Antibody variants against the lichenan-specific enzyme IIB

How does an antibody grip a surface that mixes bare backbone, greasy side chains and charges? Each polar group it covers gives up water and needs something in return. That is the problem posed by our target, the lichenan-specific phosphotransferase enzyme IIB component from Bacillota. Every structure and every change in binding here is computed, and none is measured.

The target sequence is: MKIVLCCAGGFSTTMLMDSMKNTIKKSEKLKEKDFKFIAIPVDILESEVEGCDAVVVGPQIAHKLDYIKSIIDPHEIPYVVVDKETYGKMDGATVLKKVLIECKKADMKKIK

The starting antibody Fv is: VH: QVQLQESGPGLVKPSETLSLTCTVSGFSISDSELHWVRQAPGKGLEWLGVILFGQLTSYNTPFTSRLTISVDTSKNQFSLKLSSVTAADTAVYYCARDDDDGEMHWGQGTLVTVSS VL: EIVLTQSPDFQSVTPKEKVTITCRASQSAWSFLHWYQQKPDQSPKLLIKHNSTLVSGIPSRFSGSGSGTDFTLTINSLEAEDAATYYCQQNYRLGMTFGQGTKLEIK

In silico complex, binder last:
């Protein structure tokens, strides 16, 4: 599963990415080998959609969601917009849970 | 308009605490990634630390025991305290914001001299 | 810590010439490498963000290239006003770091 984290700046997003990775390390159910995380500026999202299973959208760029959807919706890639409180706490467990739920919802839509 | 302005004493005695305030306008501290950076005279830029969305701080490793970054959202201010200063802490101190386009906006900077 | 090493430290250049400044990262900064211009007694001014994206209002003679560990700032036709110190900066992880700077002077 390839998860792309989009942001305006890199530092806060890589801290969130590391928090998500640590959640997986501590999990009895999830395996690190099954996940790939990439943090990118939103400006280069189009170059990273290949093989992407989910997109995480930082709160600083939530106003760019229409642009992001124009890139990911043709590929049927689910997304999560992280709220400011979750992001400010670097709560990777909450973000990861939401990503997995959205991926499950997207898989169910494809069965139709 | 986004504005950041540093303020505080221009002279601090060795072994004392350097204390600076950044007053901001045009944005909310609770919505922002806010940094302190310094530049010693004739030297390069040195990152001190960040406060994320008014909640989480991260400090550059050499400063972890001496540096505190804090906020007062009611005054639109965030602050730096650097304890146990020496002449090596003489620098221009900048506050800066990483905005929603990935662009850093810098204050004008304030010179702090550490001298007896 | 991601250490950024610039080259050269200093260059004296003739107007209208092409100038190239390099920045090497000790480990990958991916797409999070930025270039700043700083003139005496001024705050740093962002020129290029995310390796190669020109910031609005910056002259098109400035360009950035590279990814991963090797990055380049190019000034295609140097103007007298471009005399300044230039810094690369990364904010990918392990804290924000800056290169040591490259001072450009006009001959």
């Amino acid at each position: 599963m390839k998860i792309v984290l989009c942001c305006a700046g890199g530092f806060s997003t890589t801290m969130l990415m590391d928090s998500m990775k640590n959640t997986i390390k501590k999990s009895e159910k999830l395996k690190e080998k099954d996940f790939k995380f990439i943090a990118i500026p939103v400006d280069i999202l189009e170059s990273e959609v290949e093989g992407c299973d989910a997109v995480v959208v930082g709160p600083q760029i939530a106003h760019k969601l229409d642009y992001i959807k124009s890139i990911i919706d043709p590929h049927e890639i689910p997304y999560v917009v992280v709220d400011k409180e979750t992001y400010g706490k670097m709560d990777g467990a909450t973000v990861l849970k939401k990503v997995l739920i959205e991926c499950k919802k997207a898989d169910m839509k494809k069965i139709k | 308009q986004v504005q950041l302005q540093e303020s505080g004493p221009g002279l601090v005695k060795p072994s004392e605490t350097l204390s600076l305030t950044c007053t901001v306008s045009g944005f909310s501290i609770s919505d922002s990634e806010l940094h302190w950076v310094r530049q010693a005279p004739g030297k390069g830029l040195e990152w001190l630390g960040v406060i994320l969305f008014g909640q989480l701080t991260s400090y550059n490793t050499p400063f972890t025991s001496r540096l505190t970054i804090s906020v007062d959202t009611s005054k639109n201010q965030f602050s730096l305290k650097l304890s146990s200063v020496t002449a090596a802490d003489t620098a221009v101190y900048y506050c800066a914001r990483d905005d929603d386009d990935g662009e850093m906006h810098w204050g004008q900077g304030t010179l702090v001299t550490v001298s007896s | 810590e991601i250490v950024l090493t610039q080259s050269p430290d200093f260059q004296s250049v003739t107007p209208k010439e092409k100038v190239t400044i390099t920045c090497r990262a000790s480990q990958s900064a991916w797409s999070f490498l930025h270039w700043y211009q700083q003139k005496p007694d001024q705050s740093p001014k962002l020129l290029i963000k995310h390796n190669s994206t020109l910031v609005s209002g910056i002259p098109s003679r400035f360009s950035g290239s590279g990814s991963g560990t090797d990055f380049t700032l190019t000034i295609n036709s140097l103007e007298a006003e471009d005399a300044a110190t230039y810094y690369c900066q990364q904010n990918y992880r392990l804290g924000m770091t800056f290169g040591q700077g490259t001072k450009l002077e006009i001959k």

Numbering runs sequentially along each chain, and antibody residues are marked VH or VL. Each mutant is compared with the parent, the best design so far.

We begin with VH leucine 52 to serine, VH aspartate 101 to tyrosine and VL asparagine 91 to lysine, and predicted binding is weaker. These positions lie in CDR-H2, CDR-H3 and CDR-L3. Neither the starting antibody nor the mutant has a reliable placement on the target, so contacts cannot tell us why.

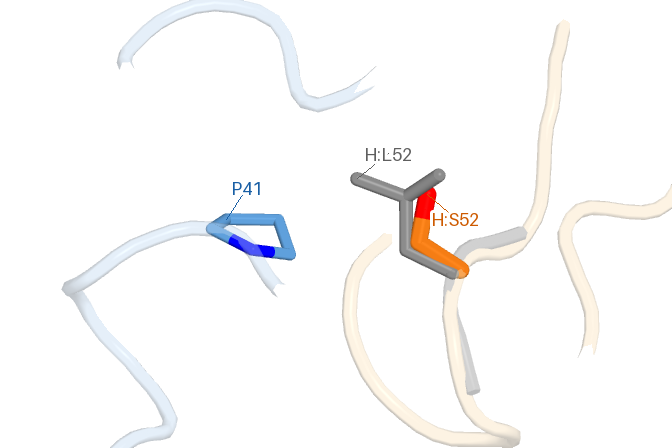
VH leucine 52 to serine near target Pro41, with the parent laid onto the mutant's pose, the old side chain gray, the new one orange and the target's residues blue. The close-ups each come from a single predicted structure, whose polar contacts are dashed; the description keeps to bonds found in a majority of the models.

VH glycine 102 to phenylalanine, in CDR-H3, scores below the parent. A bulky ring may crowd the loop or restrict its backbone, but the binding geometry is too uncertain to confirm that.

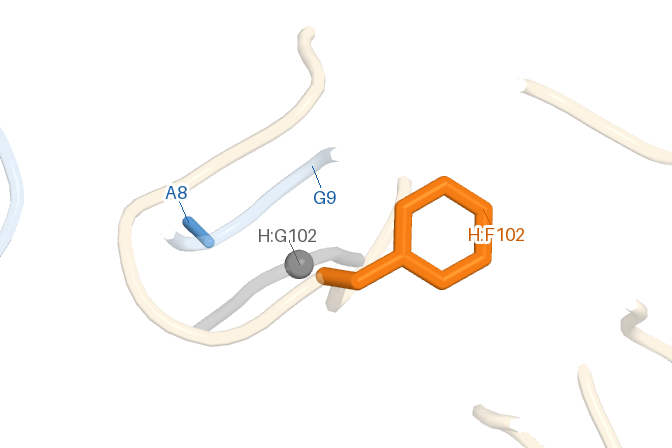
VH glycine 102 to phenylalanine, with target Ala8 and Gly9.

Together, VH aspartate 31 to tryptophan, VH phenylalanine 53 to valine and VL tyrosine 92 to tryptophan are expected to reduce affinity. Aromatic bulk grows in CDR-H1 and CDR-L3 and leaves CDR-H2, with no dependable complex to interpret.

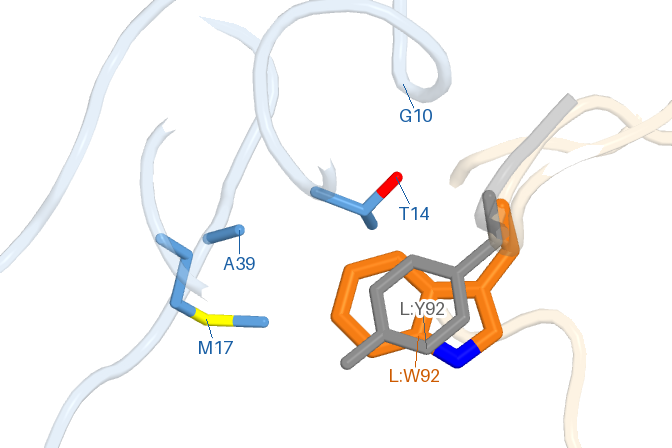
VL tyrosine 92 to tryptophan, with target Gly10, Thr14, Met17 and Ala39.

With VH phenylalanine 53 to histidine, VL serine 31 to isoleucine and VL tyrosine 92 to lysine, predicted binding is reduced. Two aromatic positions turn more polar and CDR-L1 turns greasier, while the placement remains unresolved.

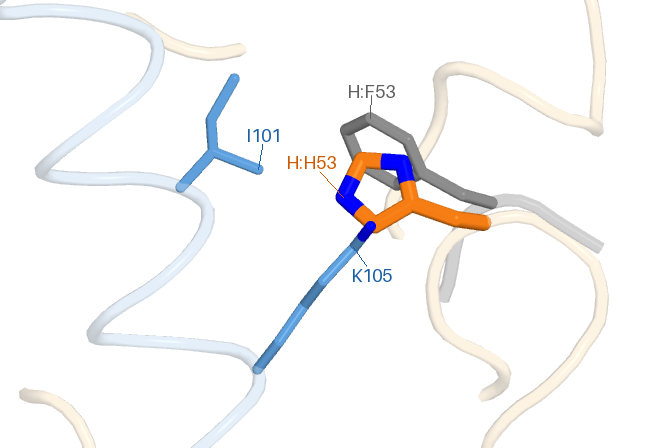
VH phenylalanine 53 to histidine near target Ile101 and Lys105, with the parent overlaid on the mutant's pose.

VH aspartate 31 to asparagine leaves predicted binding about unchanged, and the parent stays. The swap removes a charge while keeping the shape, and the antibody still settles into no clear position.

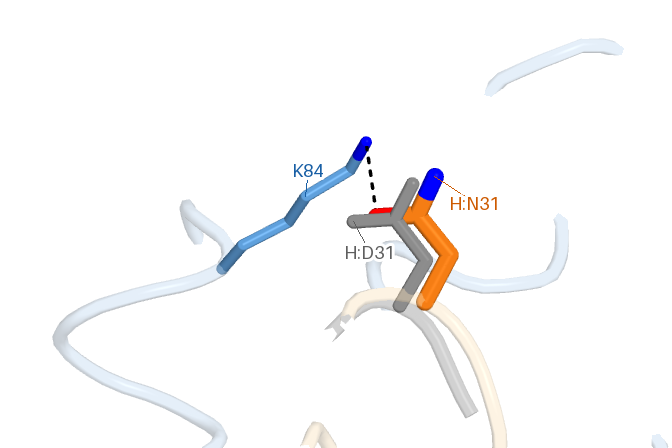
VH aspartate 31 to asparagine, with target Lys84.

VH phenylalanine 53 to threonine, on its own, weakens predicted binding. The large nonpolar ring is probably useful, although neither structure is firm enough to show what it touches.

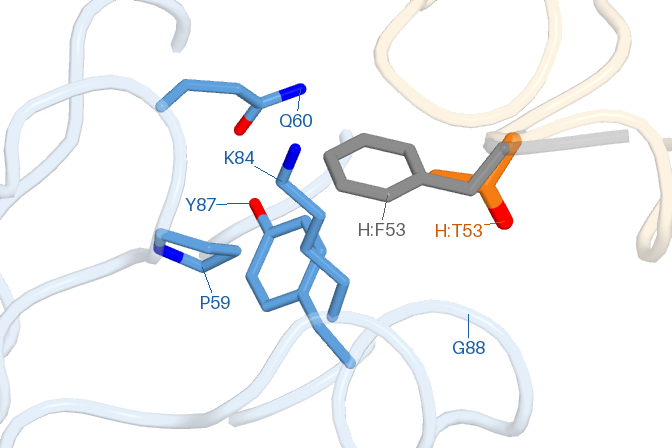
VH phenylalanine 53 to threonine, with target Pro59, Gln60, Lys84 and Tyr87.

A mutant combining VH aspartate 99 to leucine, VL phenylalanine 32 to serine and VL arginine 93 to lysine scores below the parent. CDR-H3 loses a charge and CDR-L1 a ring, but without trustworthy contacts we cannot divide the blame. The starting antibody remains the parent.

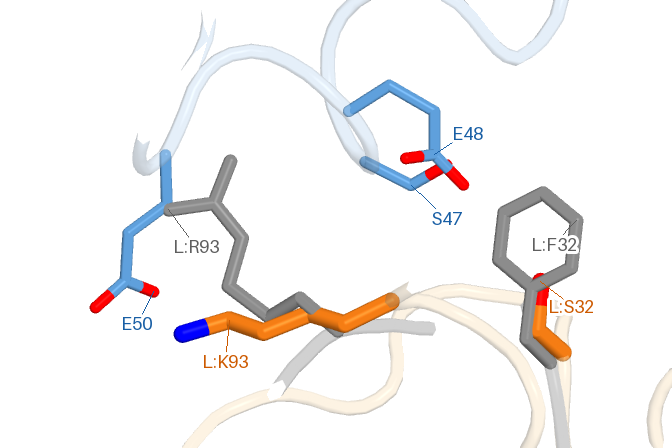
VL phenylalanine 32 to serine and VL arginine 93 to lysine near target Ser47, Glu48 and Glu50, with the parent overlaid on the mutant's pose.

VL leucine 94 to asparagine, in CDR-L3, is expected to enhance affinity greatly, and this mutant becomes the parent. We now have a well-defined modelled complex. Yet VL Asn94 only grazes target Phe11, so its own contact does not explain the gain. Perhaps the swap helps the surrounding loop sit against the target.

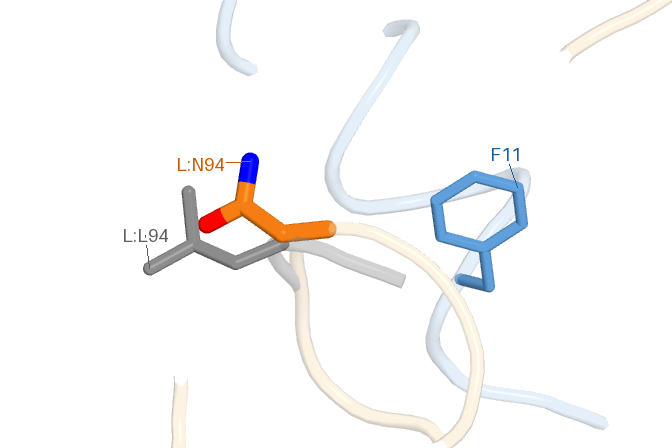
VL leucine 94 to asparagine, with target Phe11.

After VH glutamate 33 to threonine, VL phenylalanine 32 to leucine and VL arginine 93 to lysine, predicted binding is far weaker. In the parent, VH Glu33 hydrogen-bonds to target Ser12, and VL Phe32 covers target Cys7, Gly9, Gly10, Ala39, Ile40 and Pro41. VL Arg93 forms a salt bridge with target Asp18, though it also lies near the like charge of target Lys21. With all three changed, the defined pose disappears.

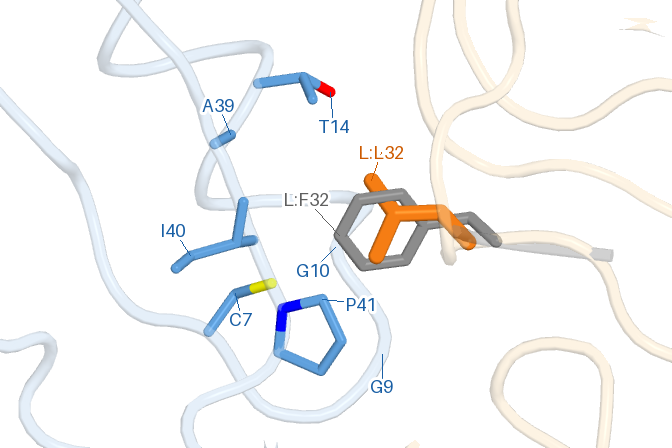
VL phenylalanine 32 to leucine, with target Gly9, Gly10, Ala39, Ile40 and Pro41.

VL tyrosine 92 to alanine is expected to reduce affinity. Its backbone hydrogen bond to target Thr14 survives, but the packing against that threonine is gone. VH Leu52 picks up a contact with target Phe11, apparently too little to make up for the ring.

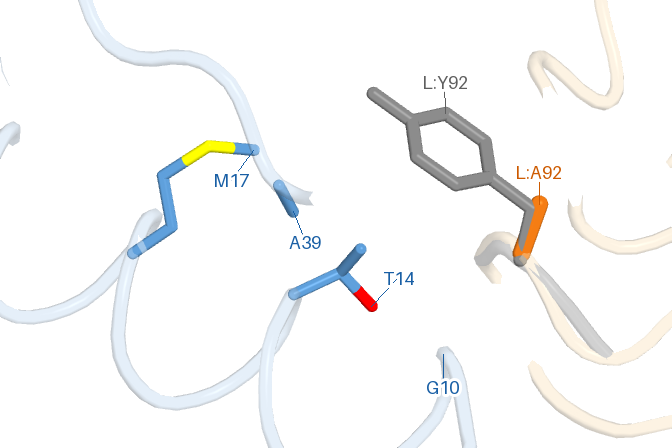
VL tyrosine 92 to alanine, with target Gly10, Thr14, Met17 and Ala39.

VH aspartate 31 to methionine, VH aspartate 100 to phenylalanine and VL asparagine 94 to glutamine together score far below the parent. There, VH Asp31 makes a salt bridge with target Lys84, VH Asp100 rests against target Gln60 and His63, and VL Asn94 skims target Phe11. The mutant cannot be placed reliably. Greasy replacements may suit the polar partners poorly, but no single swap is isolated.

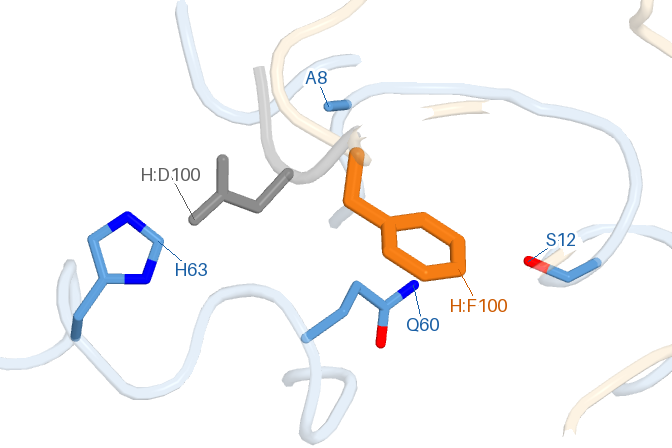
VH aspartate 100 to phenylalanine, with target Ala8, Ser12, Gln60 and His63.

Taken alone, VH glutamate 33 to threonine leaves predicted binding essentially unchanged and is not kept. This CDR-H1 position trades its hydrogen bond to target Ser12 for a faint touch on target Gln60, while VH Leu52 leaves target Ser12 and meets target Met90. The hydrogen bond looks dispensable, which casts suspicion on the two VL swaps that accompanied this one earlier.

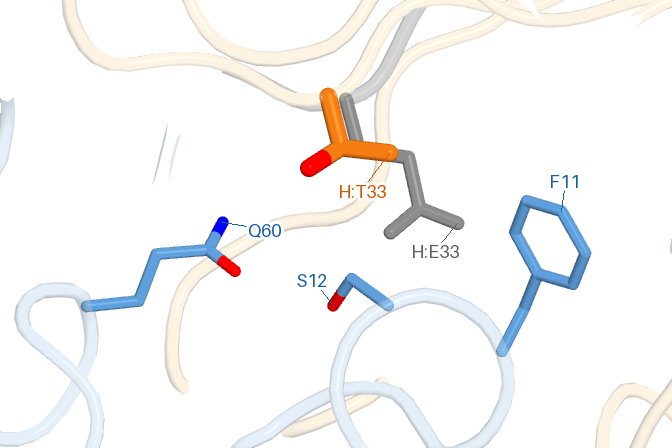
VH glutamate 33 to threonine, with target Phe11, Ser12 and Gln60.

The combination of VH aspartate 100 to alanine, VL asparagine 91 to serine and VL asparagine 94 to tryptophan scores about level with the parent, which stays. VH Ala100 only brushes the region around target Gln60 and His63 where aspartate packs. VL Ser91 keeps the main-chain hydrogen bond with target Phe11 and adds a bond to the backbone of target Gly9, so losses and gains may cancel. Tryptophan, like asparagine, hardly reaches target Phe11, which argues against a simple need for something small and polar at VL 94.

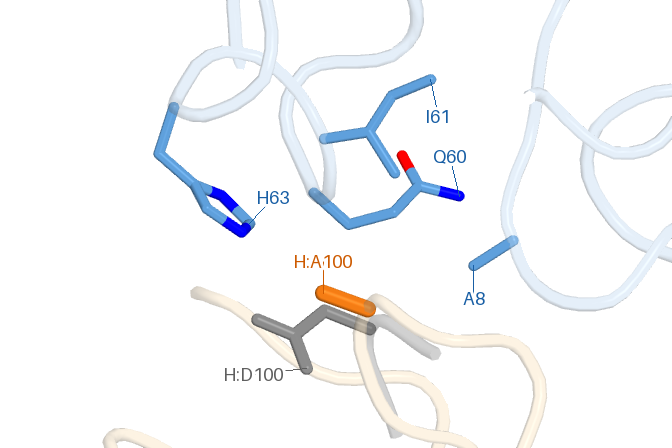
VH aspartate 100 to alanine, with target Ala8, Gln60, Ile61 and His63.

For VL asparagine 91 to aspartate, predicted binding is about the same, and we keep the parent. The hydrogen bond with target Phe11 runs backbone to backbone and persists. VH Leu52 loses contact with target Ser12, and VL Phe32 with target Gly9, at no evident net cost.

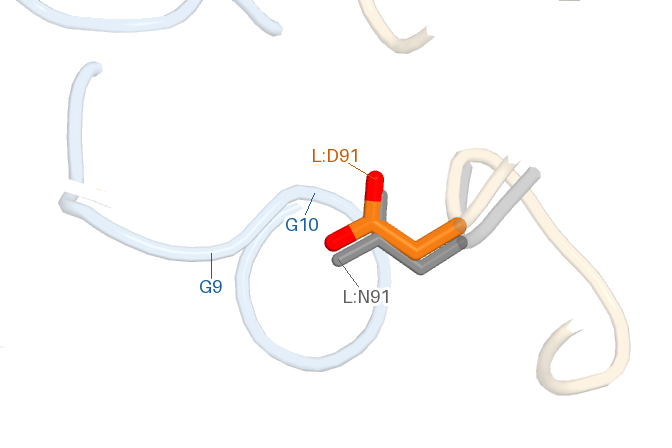
VL asparagine 91 to aspartate, with target Gly9 and Gly10.

VH leucine 52 to tyrosine, VH aspartate 101 to asparagine and VL asparagine 94 to isoleucine are expected to reduce affinity sharply. In the parent, VH Leu52 lies against target Ser12 and Met15, VH Asp101 pairs with target Lys64, and VL Asn94 just reaches target Phe11. The mutant has no settled pose. Crowding by tyrosine, the missing salt bridge or a leucine-like residue back at VL 94 could each contribute.

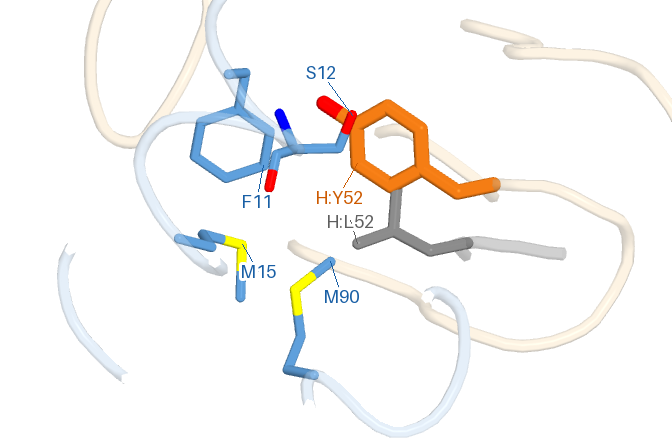
VH leucine 52 to tyrosine, with target Phe11, Ser12, Met15 and Met90.

With VH aspartate 98 to leucine, in CDR-H3, predicted binding is far stronger, and we have a new parent. Aspartate lightly touches target Gly9 and Gln60, and leucine does the same while also grazing target Ala8. So small a change in contacts hardly explains the result. A plausible reading is that a carboxylate pays to shed water here without a positive partner on the target, a cost that leucine avoids.

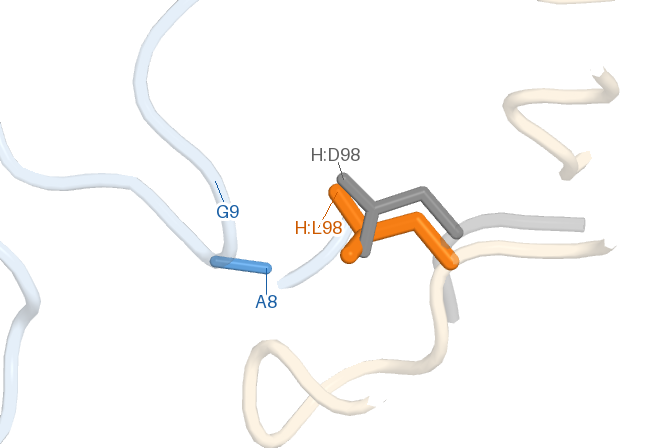
VH aspartate 98 to leucine, with target Ala8 and Gly9.

VL tryptophan 30 to glycine, VL threonine 53 to isoleucine and VL asparagine 91 to aspartate improve predicted binding, and all are kept. Glycine in CDR-L1 gives up a marginal contact with target Ile38. Isoleucine in CDR-L2 leans on target Asp43, where threonine has no lasting contact. VL Asn91 makes main-chain hydrogen bonds with target Gly10 and Phe11, and aspartate keeps the latter while bonding to the Gly10 backbone through its side chain. That swap alone is neutral in an earlier parent, so the credit stays with the group.

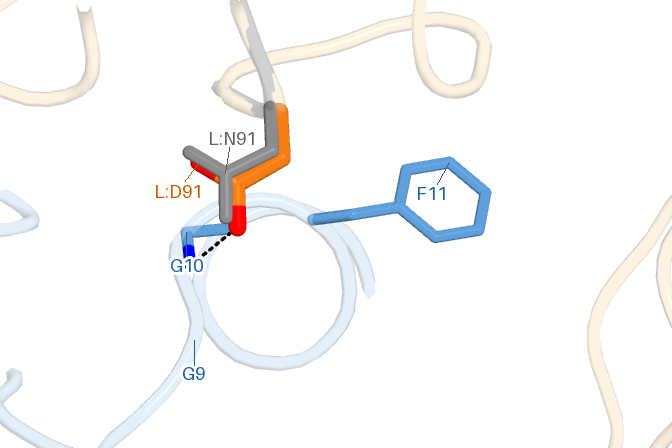
VL asparagine 91 to aspartate, with target Gly9, Gly10 and Phe11.

This mutant is the best of the series, with predicted binding far stronger than at the start and a confidently modelled interface. It carries VH Leu98 along with VL Gly30, Ile53, Asp91 and Asn94.

Its sequence is: VH: QVQLQESGPGLVKPSETLSLTCTVSGFSISDSELHWVRQAPGKGLEWLGVILFGQLTSYNTPFTSRLTISVDTSKNQFSLKLSSVTAADTAVYYCARLDDDGEMHWGQGTLVTVSS VL: EIVLTQSPDFQSVTPKEKVTITCRASQSAGSFLHWYQQKPDQSPKLLIKHNSILVSGIPSRFSGSGSGTDFTLTINSLEAEDAATYYCQQDYRNGMTFGQGTKLEIK

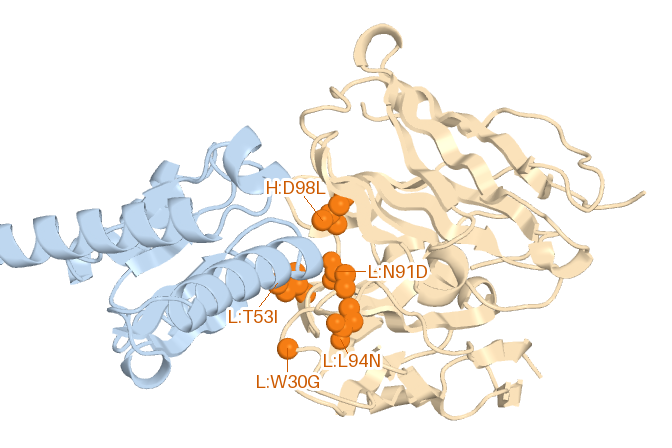
The whole final complex, with the target pale blue, the antibody pale orange and the side chains that differ from the start as orange spheres.

So what does this target want? The predictions favor aromatic rings at three places: VL Phe32 over target Gly9, Gly10 and Ala39 through Pro41, VL Tyr92 on target Thr14, and VH Phe53 against target Pro59, Gln60, Lys84 and Tyr87. VL 91 supplies a backbone hydrogen bond to target Phe11 and accepts several small polar side chains. The favored model also matches charges, pairing VH Asp31, VH Asp101 and VL Arg93 with target Lys84, Lys64 and Asp18 respectively, although no mutant isolates the worth of these bridges.

The clearest predicted preferences are for leucine over aspartate at VH 98 and asparagine over leucine at VL 94, though both side chains make little direct contact. The predictions argue against leaving an acid at VH 98, trimming the contacting rings, or replacing charged partners while adding bulk elsewhere in the interface.